# Interface replacements in a minibinder against hydroxysteroid dehydrogenase-like protein 2

The starting design is an 84-residue minibinder that rests three helices against a mostly helical patch of hydroxysteroid dehydrogenase-like protein 2 from Bacteroidota. All structures and effects described here are predictions, and none rests on a binding measurement.

Target sequence: MNVREFLMDLPSKISPEAIEGKESLFHFLISGEEGGNFTARIKDGKAEVIEGLEDEPKCVIKTSDSVFSKILSGKQNPQMAVFTGKLKISNLSEMMKFAKVLGLM

Starting design: SNVDFEAMTDAEIKAFVQSGVRQALAYIKELKTDKQALGFAQAILENLVRDHGLSKKTEARFKKALEKEILKAFRKAMREAAAQ

Modelled complex:
């Protein structure tokens, strides 16, 4: 699974019901050739994802393209990735509110 | 590299778990209760068993180490947060 394509397509796949009344901002720092830096904004029942780092994030998610791809395909448990240092999350409470929508659960 | 969890000594299991606690410290600091800390330990154990097929004896050894070290780190984090 291509991580960049997943993140950039994410707004088209998020149910408005899943994010209604919620506001957040995430930075994704994905290393590797298939990675990149992304900003995901959730506001007014909408999600937007852009390439690059903009605004002040509530949560920063740092991992590799290969690890994130494995998490998205169910081949890597996210909690185990945290335990082995392959996934770093700066704000767990914020991440947990959106984990399913972001493909991390 | 392939890790043979079944062949680990108790000291190696402890070292592995302590390394994982250091990696997961930011996560552990966000937990609120002992039950959540033990839940994290259980999730790691289930993944080790599923991915590596641990015997029941080895599973029990990892369970003890995971619960002990994660709960210890969680309680330390709670004490440090209360002192802030």
């Amino acid at each position: 699974m291509n991580v960049r394509e997943f993140l950039m397509d994410l707004p088209s796949k998020i149910s408005p019901e899943a994010i209604e009344g919620k506001e957040s901002l995430f930075h994704f720092l994905i290393s590797g050739e298939e990675g990149g830096n992304f900003t995901a904004r959730i506001k007014d029942g909408k999600a937007e994802v852009i390439e690059g780092l903009e605004d002040e994030p509530k949560c920063v998610i740092k991992t590799s393209d290969s690890v994130f791809s494995k998490i998205l395909s169910g081949k890597q448990n996210p909690q185990m990735a945290v335990f082995t240092g392959k996934l770093k999350i700066s704000n767990l409470s914020e991440m947990m509110k959106f984990a399913k929508v972001l493909g991390l659960m | 590299s392939n890790v043979d969890f079944e062949a680990m000594t108790d000291a190696e299991i402890k070292a592995f778990v302590q390394s994982g606690v250091r990696q997961a410290l930011a996560y552990i600091k966000e937990l609120k209760t002992d039950k959540q800390a033990l839940g994290f330990a259980q999730a790691i154990l289930e993944n080790l068993v599923r991915d590596h097929g641990l015997s029941k004896k080895t599973e029990a050894r990892f369970k003890k180490a995971l619960e002990k070290e994660i709960l210890k780190a969680f309680r330390k984090a709670m004490r440090e947060a209360a002192a802030q």

The target's Phe83 is surrounded by the binder's Ala24 from helix 1, Phe40 and Ile44 from helix 2, and Leu66 and Ile70 from helix 3. Binder Ile44, Asn47 and Leu48 cover target Met80. Along helix 1, binder Gln23 meets target Thr84 and Gly85, Tyr27 hydrogen-bonds to target Gln79, and Glu30 lies against target Leu92.

Each variant is made from and compared with the baseline, the best design up to that point, which is initially the starting design.

## 1. Q23I/I44S

Q23I/I44S is predicted to be damaging. In the baseline, binder Gln23 contacts target Thr84 and Gly85, and Ile44 lies against target Met80 and Phe83. The variant cannot be placed reliably on the target. A small polar serine probably covers those hydrophobic side chains poorly, although either replacement could be responsible.

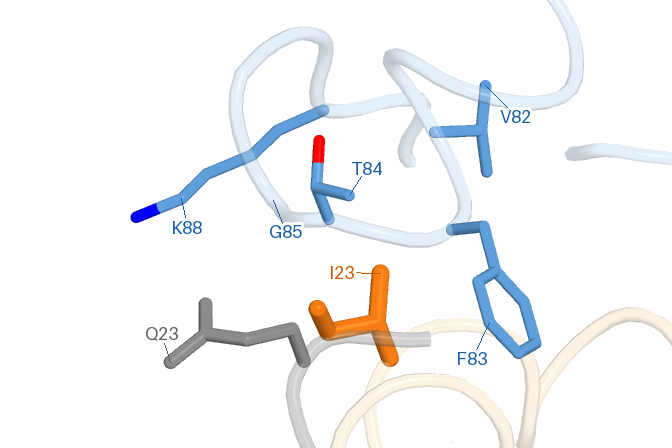
Q23I is shown near target Phe83, Thr84 and Gly85, with the old side chain gray, the new one orange and target residues blue. Dashes in these pictures mark polar contacts in a single prediction; a bond that most other predictions lack is treated as absent in the text.

## 2. F16R

F16R is predicted to be tolerated, with essentially no change, and is not carried forward. Phe16, on binder helix 1, only grazes target Met80 and Phe83, and arginine forms no lasting contact. There seems to be little interaction here to lose.

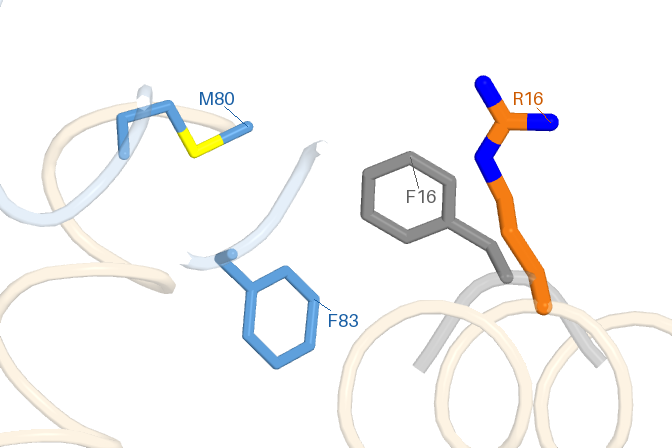
F16R is shown beside target Met80 and Phe83.

## 3. Y27R/F40L

The Y27R/F40L variant is a poorer predicted binder. Binder Tyr27 hydrogen-bonds to target Gln79 and touches Val82 and Leu92, while binder Phe40 spans target Gln79 and Phe83. With both replaced, the binding mode is uncertain. A charge beside nonpolar residues and a smaller side chain at position 40 are both plausible causes.

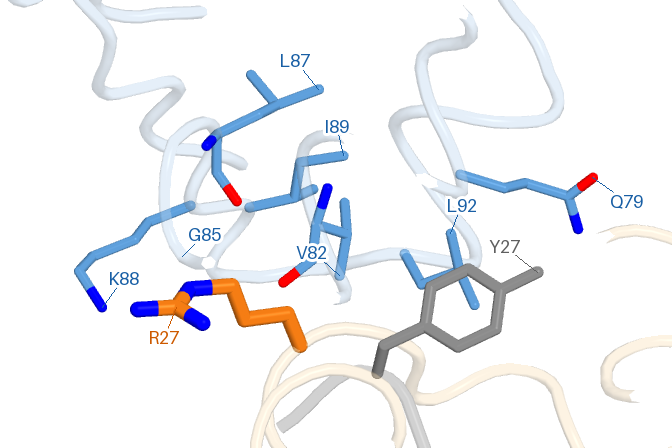
Y27R is overlaid on the baseline pose near target Gln79, Val82 and Leu92.

## 4. E30D/I44F

Combining E30D/I44F gives a poorer predicted binder. The baseline sets Glu30 against target Leu92 and Ile44 against target Met80 and Phe83, but no dependable arrangement emerges for the variant. Aspartate may be too short to reach, or phenylalanine too large for the space isoleucine fills.

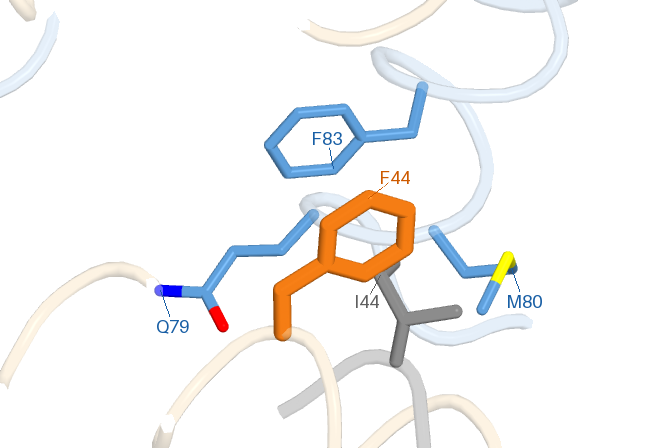
I44F is shown with target Gln79, Met80 and Phe83.

## 5. F16W

F16W is predicted to be advantageous and enters the baseline. Where binder Phe16 only skims target Met80 and Phe83, Trp16 rests against Phe83. The larger indole ring probably closes a gap. This reading also fits the neutral F16R result, since neither phenylalanine nor arginine makes a substantial contact.

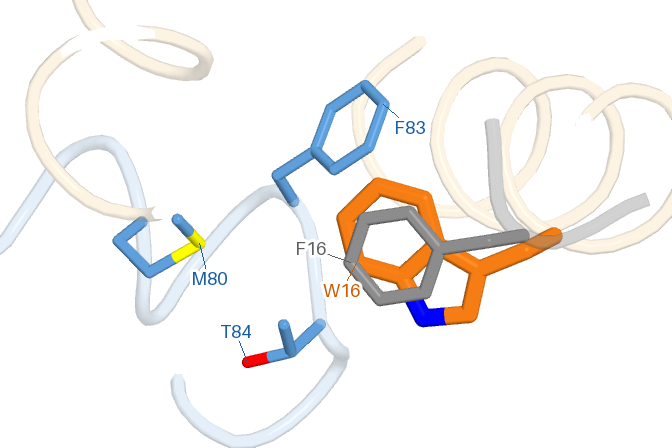
F16W is shown beside target Met80, Phe83 and Thr84.

## 6. F40I

The single replacement F40I is predicted to be severely damaging. Phe40 of binder helix 2 lies against target Gln79 and Phe83, and with isoleucine the design has no well-defined position on the target. A shorter, β-branched side chain presumably cannot reproduce the reach and flat face of the ring.

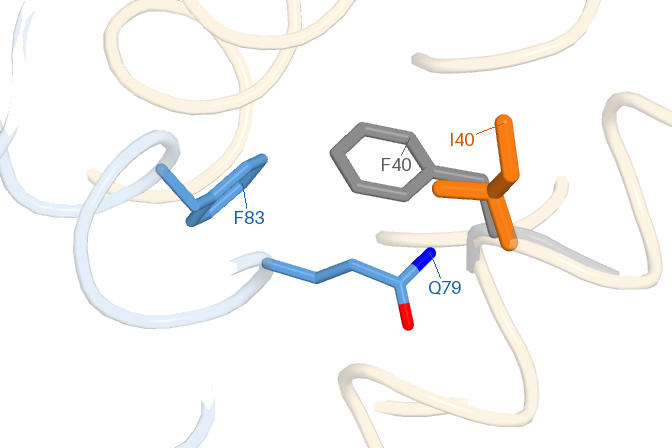
F40I is overlaid on the baseline pose beside target Gln79 and Phe83.

## 7. Q23A/A43N

With Q23A/A43N, the design is a poorer predicted binder. In the current baseline, binder Gln23 touches target Gly85 and hydrogen-bonds to target Lys88, whereas Ala23 has only marginal contact with target Val82, Phe83 and Gly85. On binder helix 2, Asn43 reaches target Gln79, which Ala43 scarcely does. The loss at position 23 appears to outweigh that added contact.

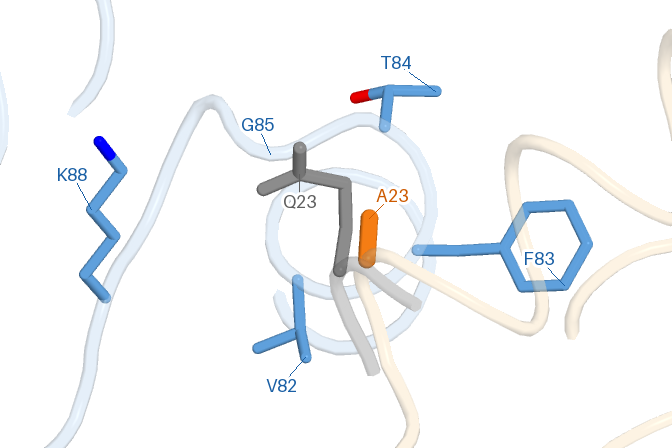
Q23A is shown with target Val82, Phe83, Gly85 and Lys88.

## 8. Q23N/A43L

Q23N/A43L yields a much better predicted binder, and both replacements join Trp16 in the baseline. Binder Asn23 gives up target Gly85 and Lys88 to lie against target Phe83 and hydrogen-bond to its backbone. Binder Leu43 turns a marginal contact with target Gln79 into a full one.

Elsewhere, binder Ala26 takes over from Glu30 at target Leu92, Phe40 leaves target Gln79, and Ile70 leaves target Phe83. The shorter amide may suit the distance to the backbone while leucine buries more surface, but their contributions cannot be separated.

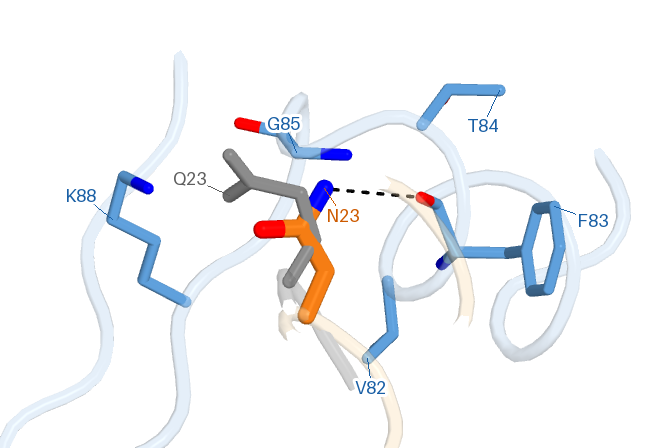
Q23N is shown with target Val82, Phe83, Gly85 and Lys88.

## 9. F40Y/L43E

The pair F40Y/L43E is predicted to be damaging. Binder Tyr40 keeps phenylalanine's contact with target Phe83 and adds Gln79. Binder Glu43 meets target Gln79 as leucine does, and Trp16 gains target Met80. These contacts do not explain the decline, though partly burying a carboxylate or hydroxyl could carry a desolvation cost.

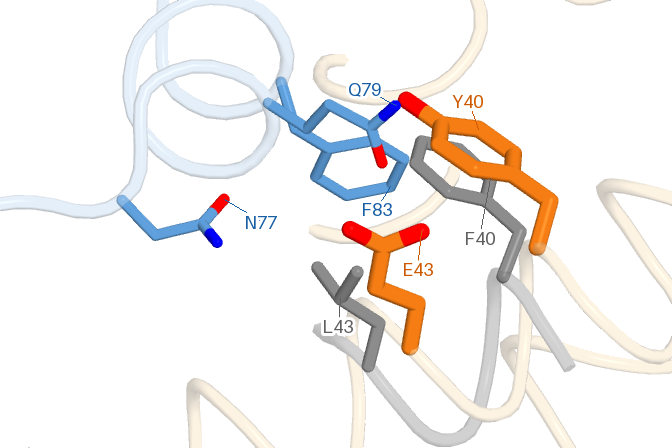
F40Y/L43E is shown near target Asn77, Gln79 and Phe83.

## 10. N47E/L48E

The N47E/L48E variant is a far poorer predicted binder. Both positions, on binder helix 2, still touch target Met80, but Glu47 loses target Asn77 and Glu48 adds target Thr84. Binder Asn23 and Tyr27 gain contact with target Val82, including a hydrogen bond from Asn23 to its backbone, while target Gln79 loses its hydrogen bond to Tyr27 and its contact with Leu43. Adjacent negative charges probably suit the hydrophobic methionine poorly and shift the interface.

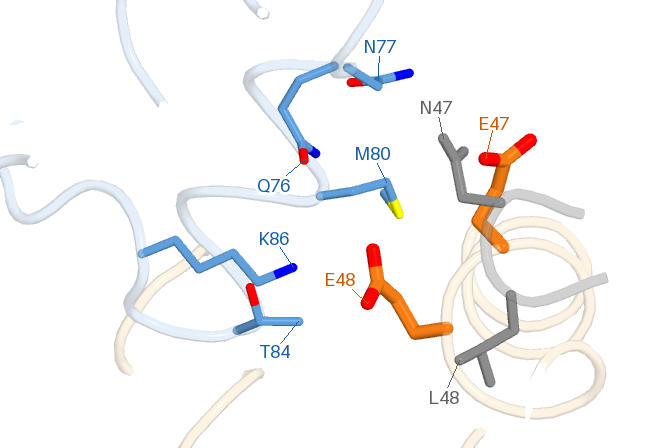
N47E/L48E is shown with target Asn77, Met80 and Thr84.

## 11. L48F/R50Y

L48F/R50Y is predicted to be strongly damaging. Binder Phe48 contacts target Met80, as Leu48 does. Binder Arg50 brushes target Asn77, whereas Tyr50 finds no consistent partner. Such modest contact changes leave the size of the effect unexplained.

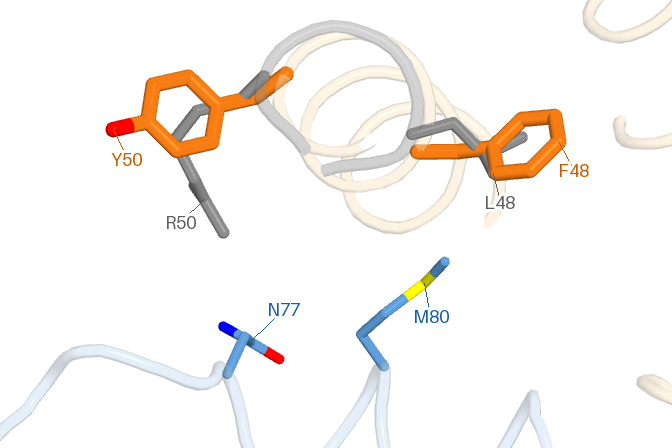
L48F/R50Y is shown beside target Asn77 and Met80.

## 12. I44W

I44W makes the design a much poorer predicted binder. Binder Ile44 sits centrally against target Met80 and Phe83, and with tryptophan no credible complex is obtained. The indole is probably too bulky. Together with the serine and phenylalanine variants, this suggests a site that needs a hydrophobic side chain of a particular shape.

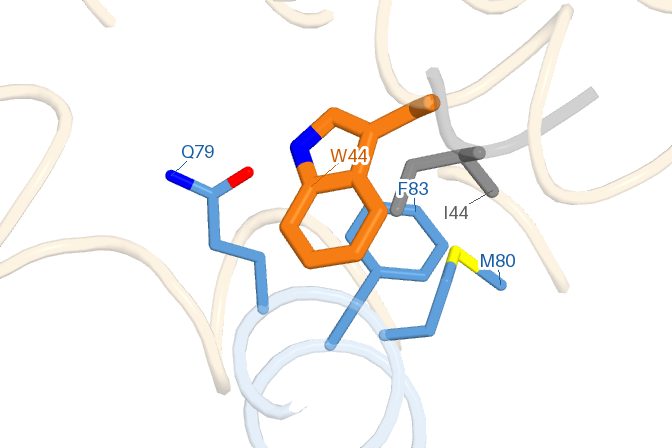
I44W is shown with target Gln79, Met80 and Phe83.

## 13. W16F/G20Q

The replacements W16F/G20Q are predicted to be highly damaging. Binder Trp16 rests on target Phe83 and Gly20 lies at the edge of contact with it, but the variant's placement is unresolved. Restoring phenylalanine undoes an earlier gain, and glutamine may also crowd a space that glycine leaves open.

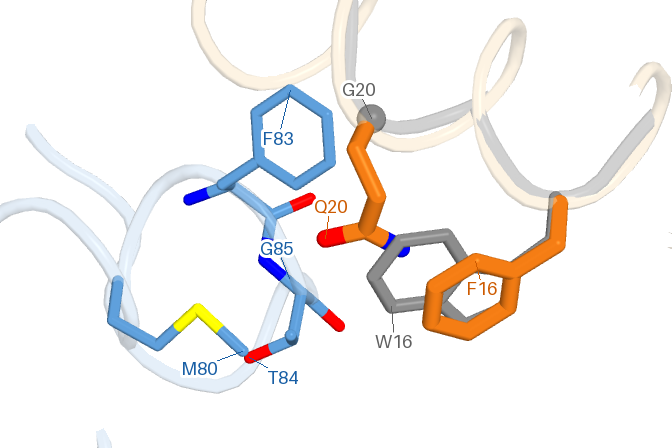
W16F/G20Q is overlaid on the baseline pose near target Met80, Phe83 and Thr84.

## 14. L66Y

The L66Y variant is a far poorer predicted binder. Leu66 reaches target Phe83 from binder helix 3, whereas the tyrosine variant does not settle into a reliable binding mode. A longer, rigid side chain with a polar tip may disrupt the hydrophobic pocket around the target's ring.

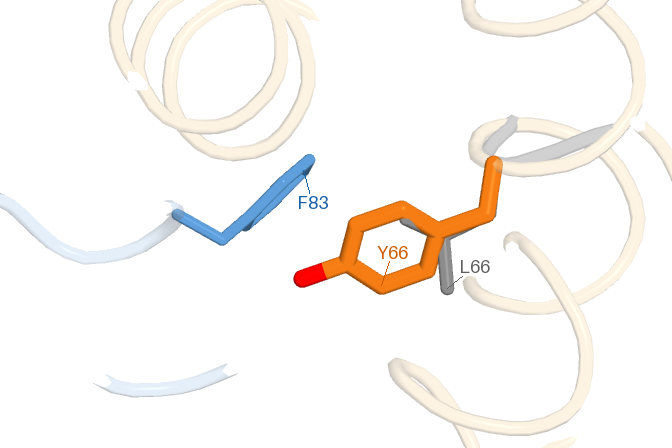
L66Y is overlaid on the baseline pose beside target Phe83.

## 15. V21M/I44M

V21M/I44M is predicted to be severely damaging. Binder Val21 makes only glancing contact with target Phe83, while Ile44 engages both it and target Met80. The model is too uncertain to assign contacts to either methionine. Losing isoleucine's compact, branched shape would fit the other results at position 44, although Met21 may contribute.

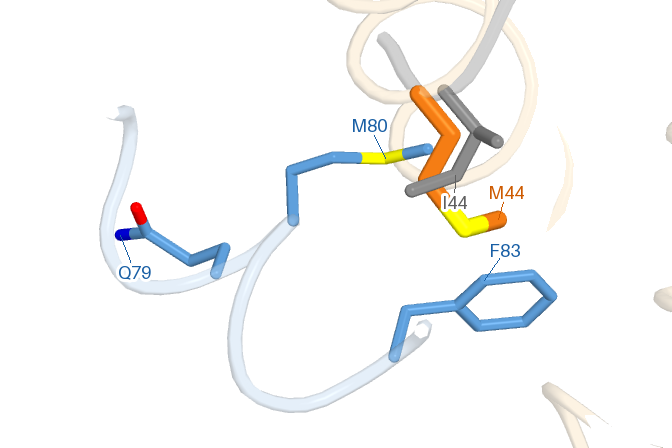
I44M is shown with target Gln79, Met80 and Phe83.

## 16. V21F/Y27I

V21F/Y27I is predicted to be advantageous, and both replacements pass into the baseline. Binder Phe21 lies against target Phe83, which valine hardly reaches. Binder Ile27 loses tyrosine's hydrogen bond to target Gln79 but still touches that residue and target Leu92, and adds Val82. Binder Ala24 and Phe40 draw away from target Phe83, and Phe40 regains target Gln79. Improved hydrophobic fit plausibly outweighs the lost hydrogen bond, though neither replacement is tested alone.

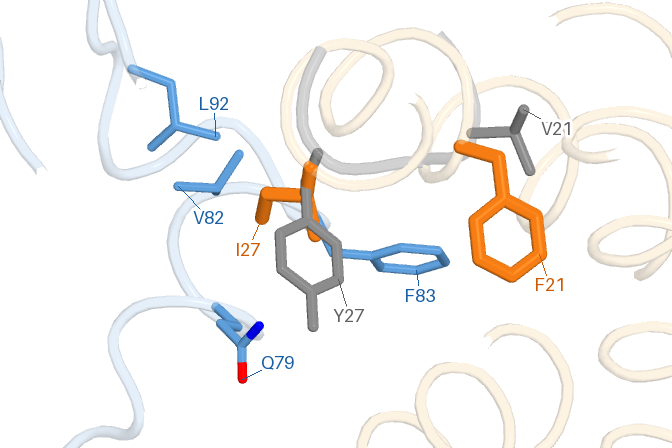
V21F/Y27I is shown with target Gln79, Val82, Phe83 and Leu92.

## 17. A24L/N47T

A24L/N47T produces a much poorer predicted binder. Binder Leu24 presses against target Val82 and Phe83, which Ala24 now only skims, and Thr47 retains asparagine's contacts with target Asn77 and Met80. However, binder Ile27 loses target Val82, and both Phe40 and Leu43 lose target Gln79. Leucine may wedge the surfaces apart, but an effect of threonine cannot be excluded.

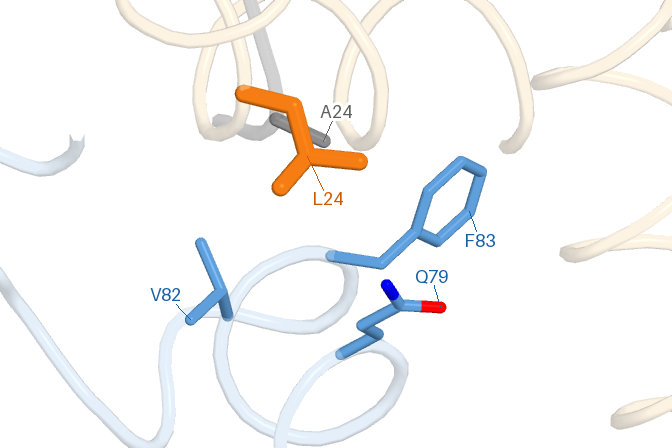
A24L is shown beside target Gln79, Val82 and Phe83.

## The final design and what the target favors

The best design overall is variant 16, which carries F16W/V21F/Q23N/Y27I/A43L. It is a much better predicted binder than the starting design, and its interface is modelled with confidence.

Final design: SNVDFEAMTDAEIKAWVQSGFRNALAIIKELKTDKQALGFAQLILENLVRDHGLSKKTEARFKKALEKEILKAFRKAMREAAAQ

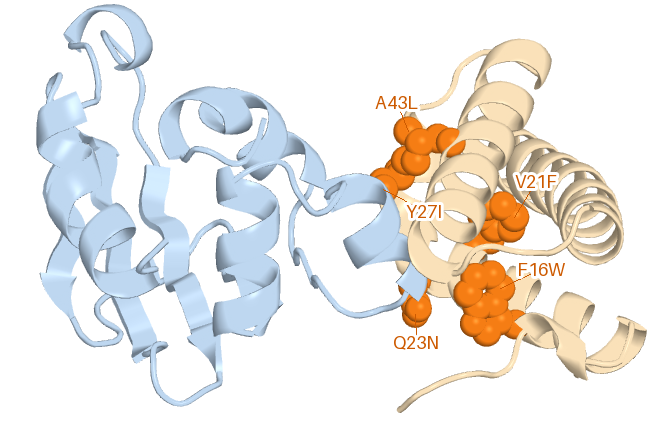
The final complex is shown with the target pale blue, the binder pale orange and the side chains that differ from the start as orange spheres.

The predictions favor a close-fitting hydrophobic enclosure around target Phe83. The binder supplies it with aromatic rings at Trp16 and Phe21 and medium-sized aliphatic side chains at Ile44 and Leu66, while the short amide of Asn23 hydrogen-bonds to that target residue's backbone. Single replacements give the firmest evidence, supporting tryptophan over phenylalanine at position 16, phenylalanine over isoleucine at 40, isoleucine over tryptophan at 44 and leucine over tyrosine at 66.

Around this center, the favored contacts are mostly nonpolar. Binder Ile27, Phe40 and Leu43 lie against target Gln79. Ile27 also reaches target Val82 and, with Ala26, covers target Leu92. Binder Ile44 and Leu48 cover target Met80, and the neutral, polar Asn47 spans target Asn77 and Met80.

The predictions disfavor added bulk at binder positions 44 and 66 and loss of the ring at 40. Paired replacements argue more tentatively against acidic residues at 43, 47 and 48, arginine at 27, and larger side chains in place of Gly20 or Ala24. Extra size appears to help where it fills a gap at the interface, and to hurt where the existing side chain already fits.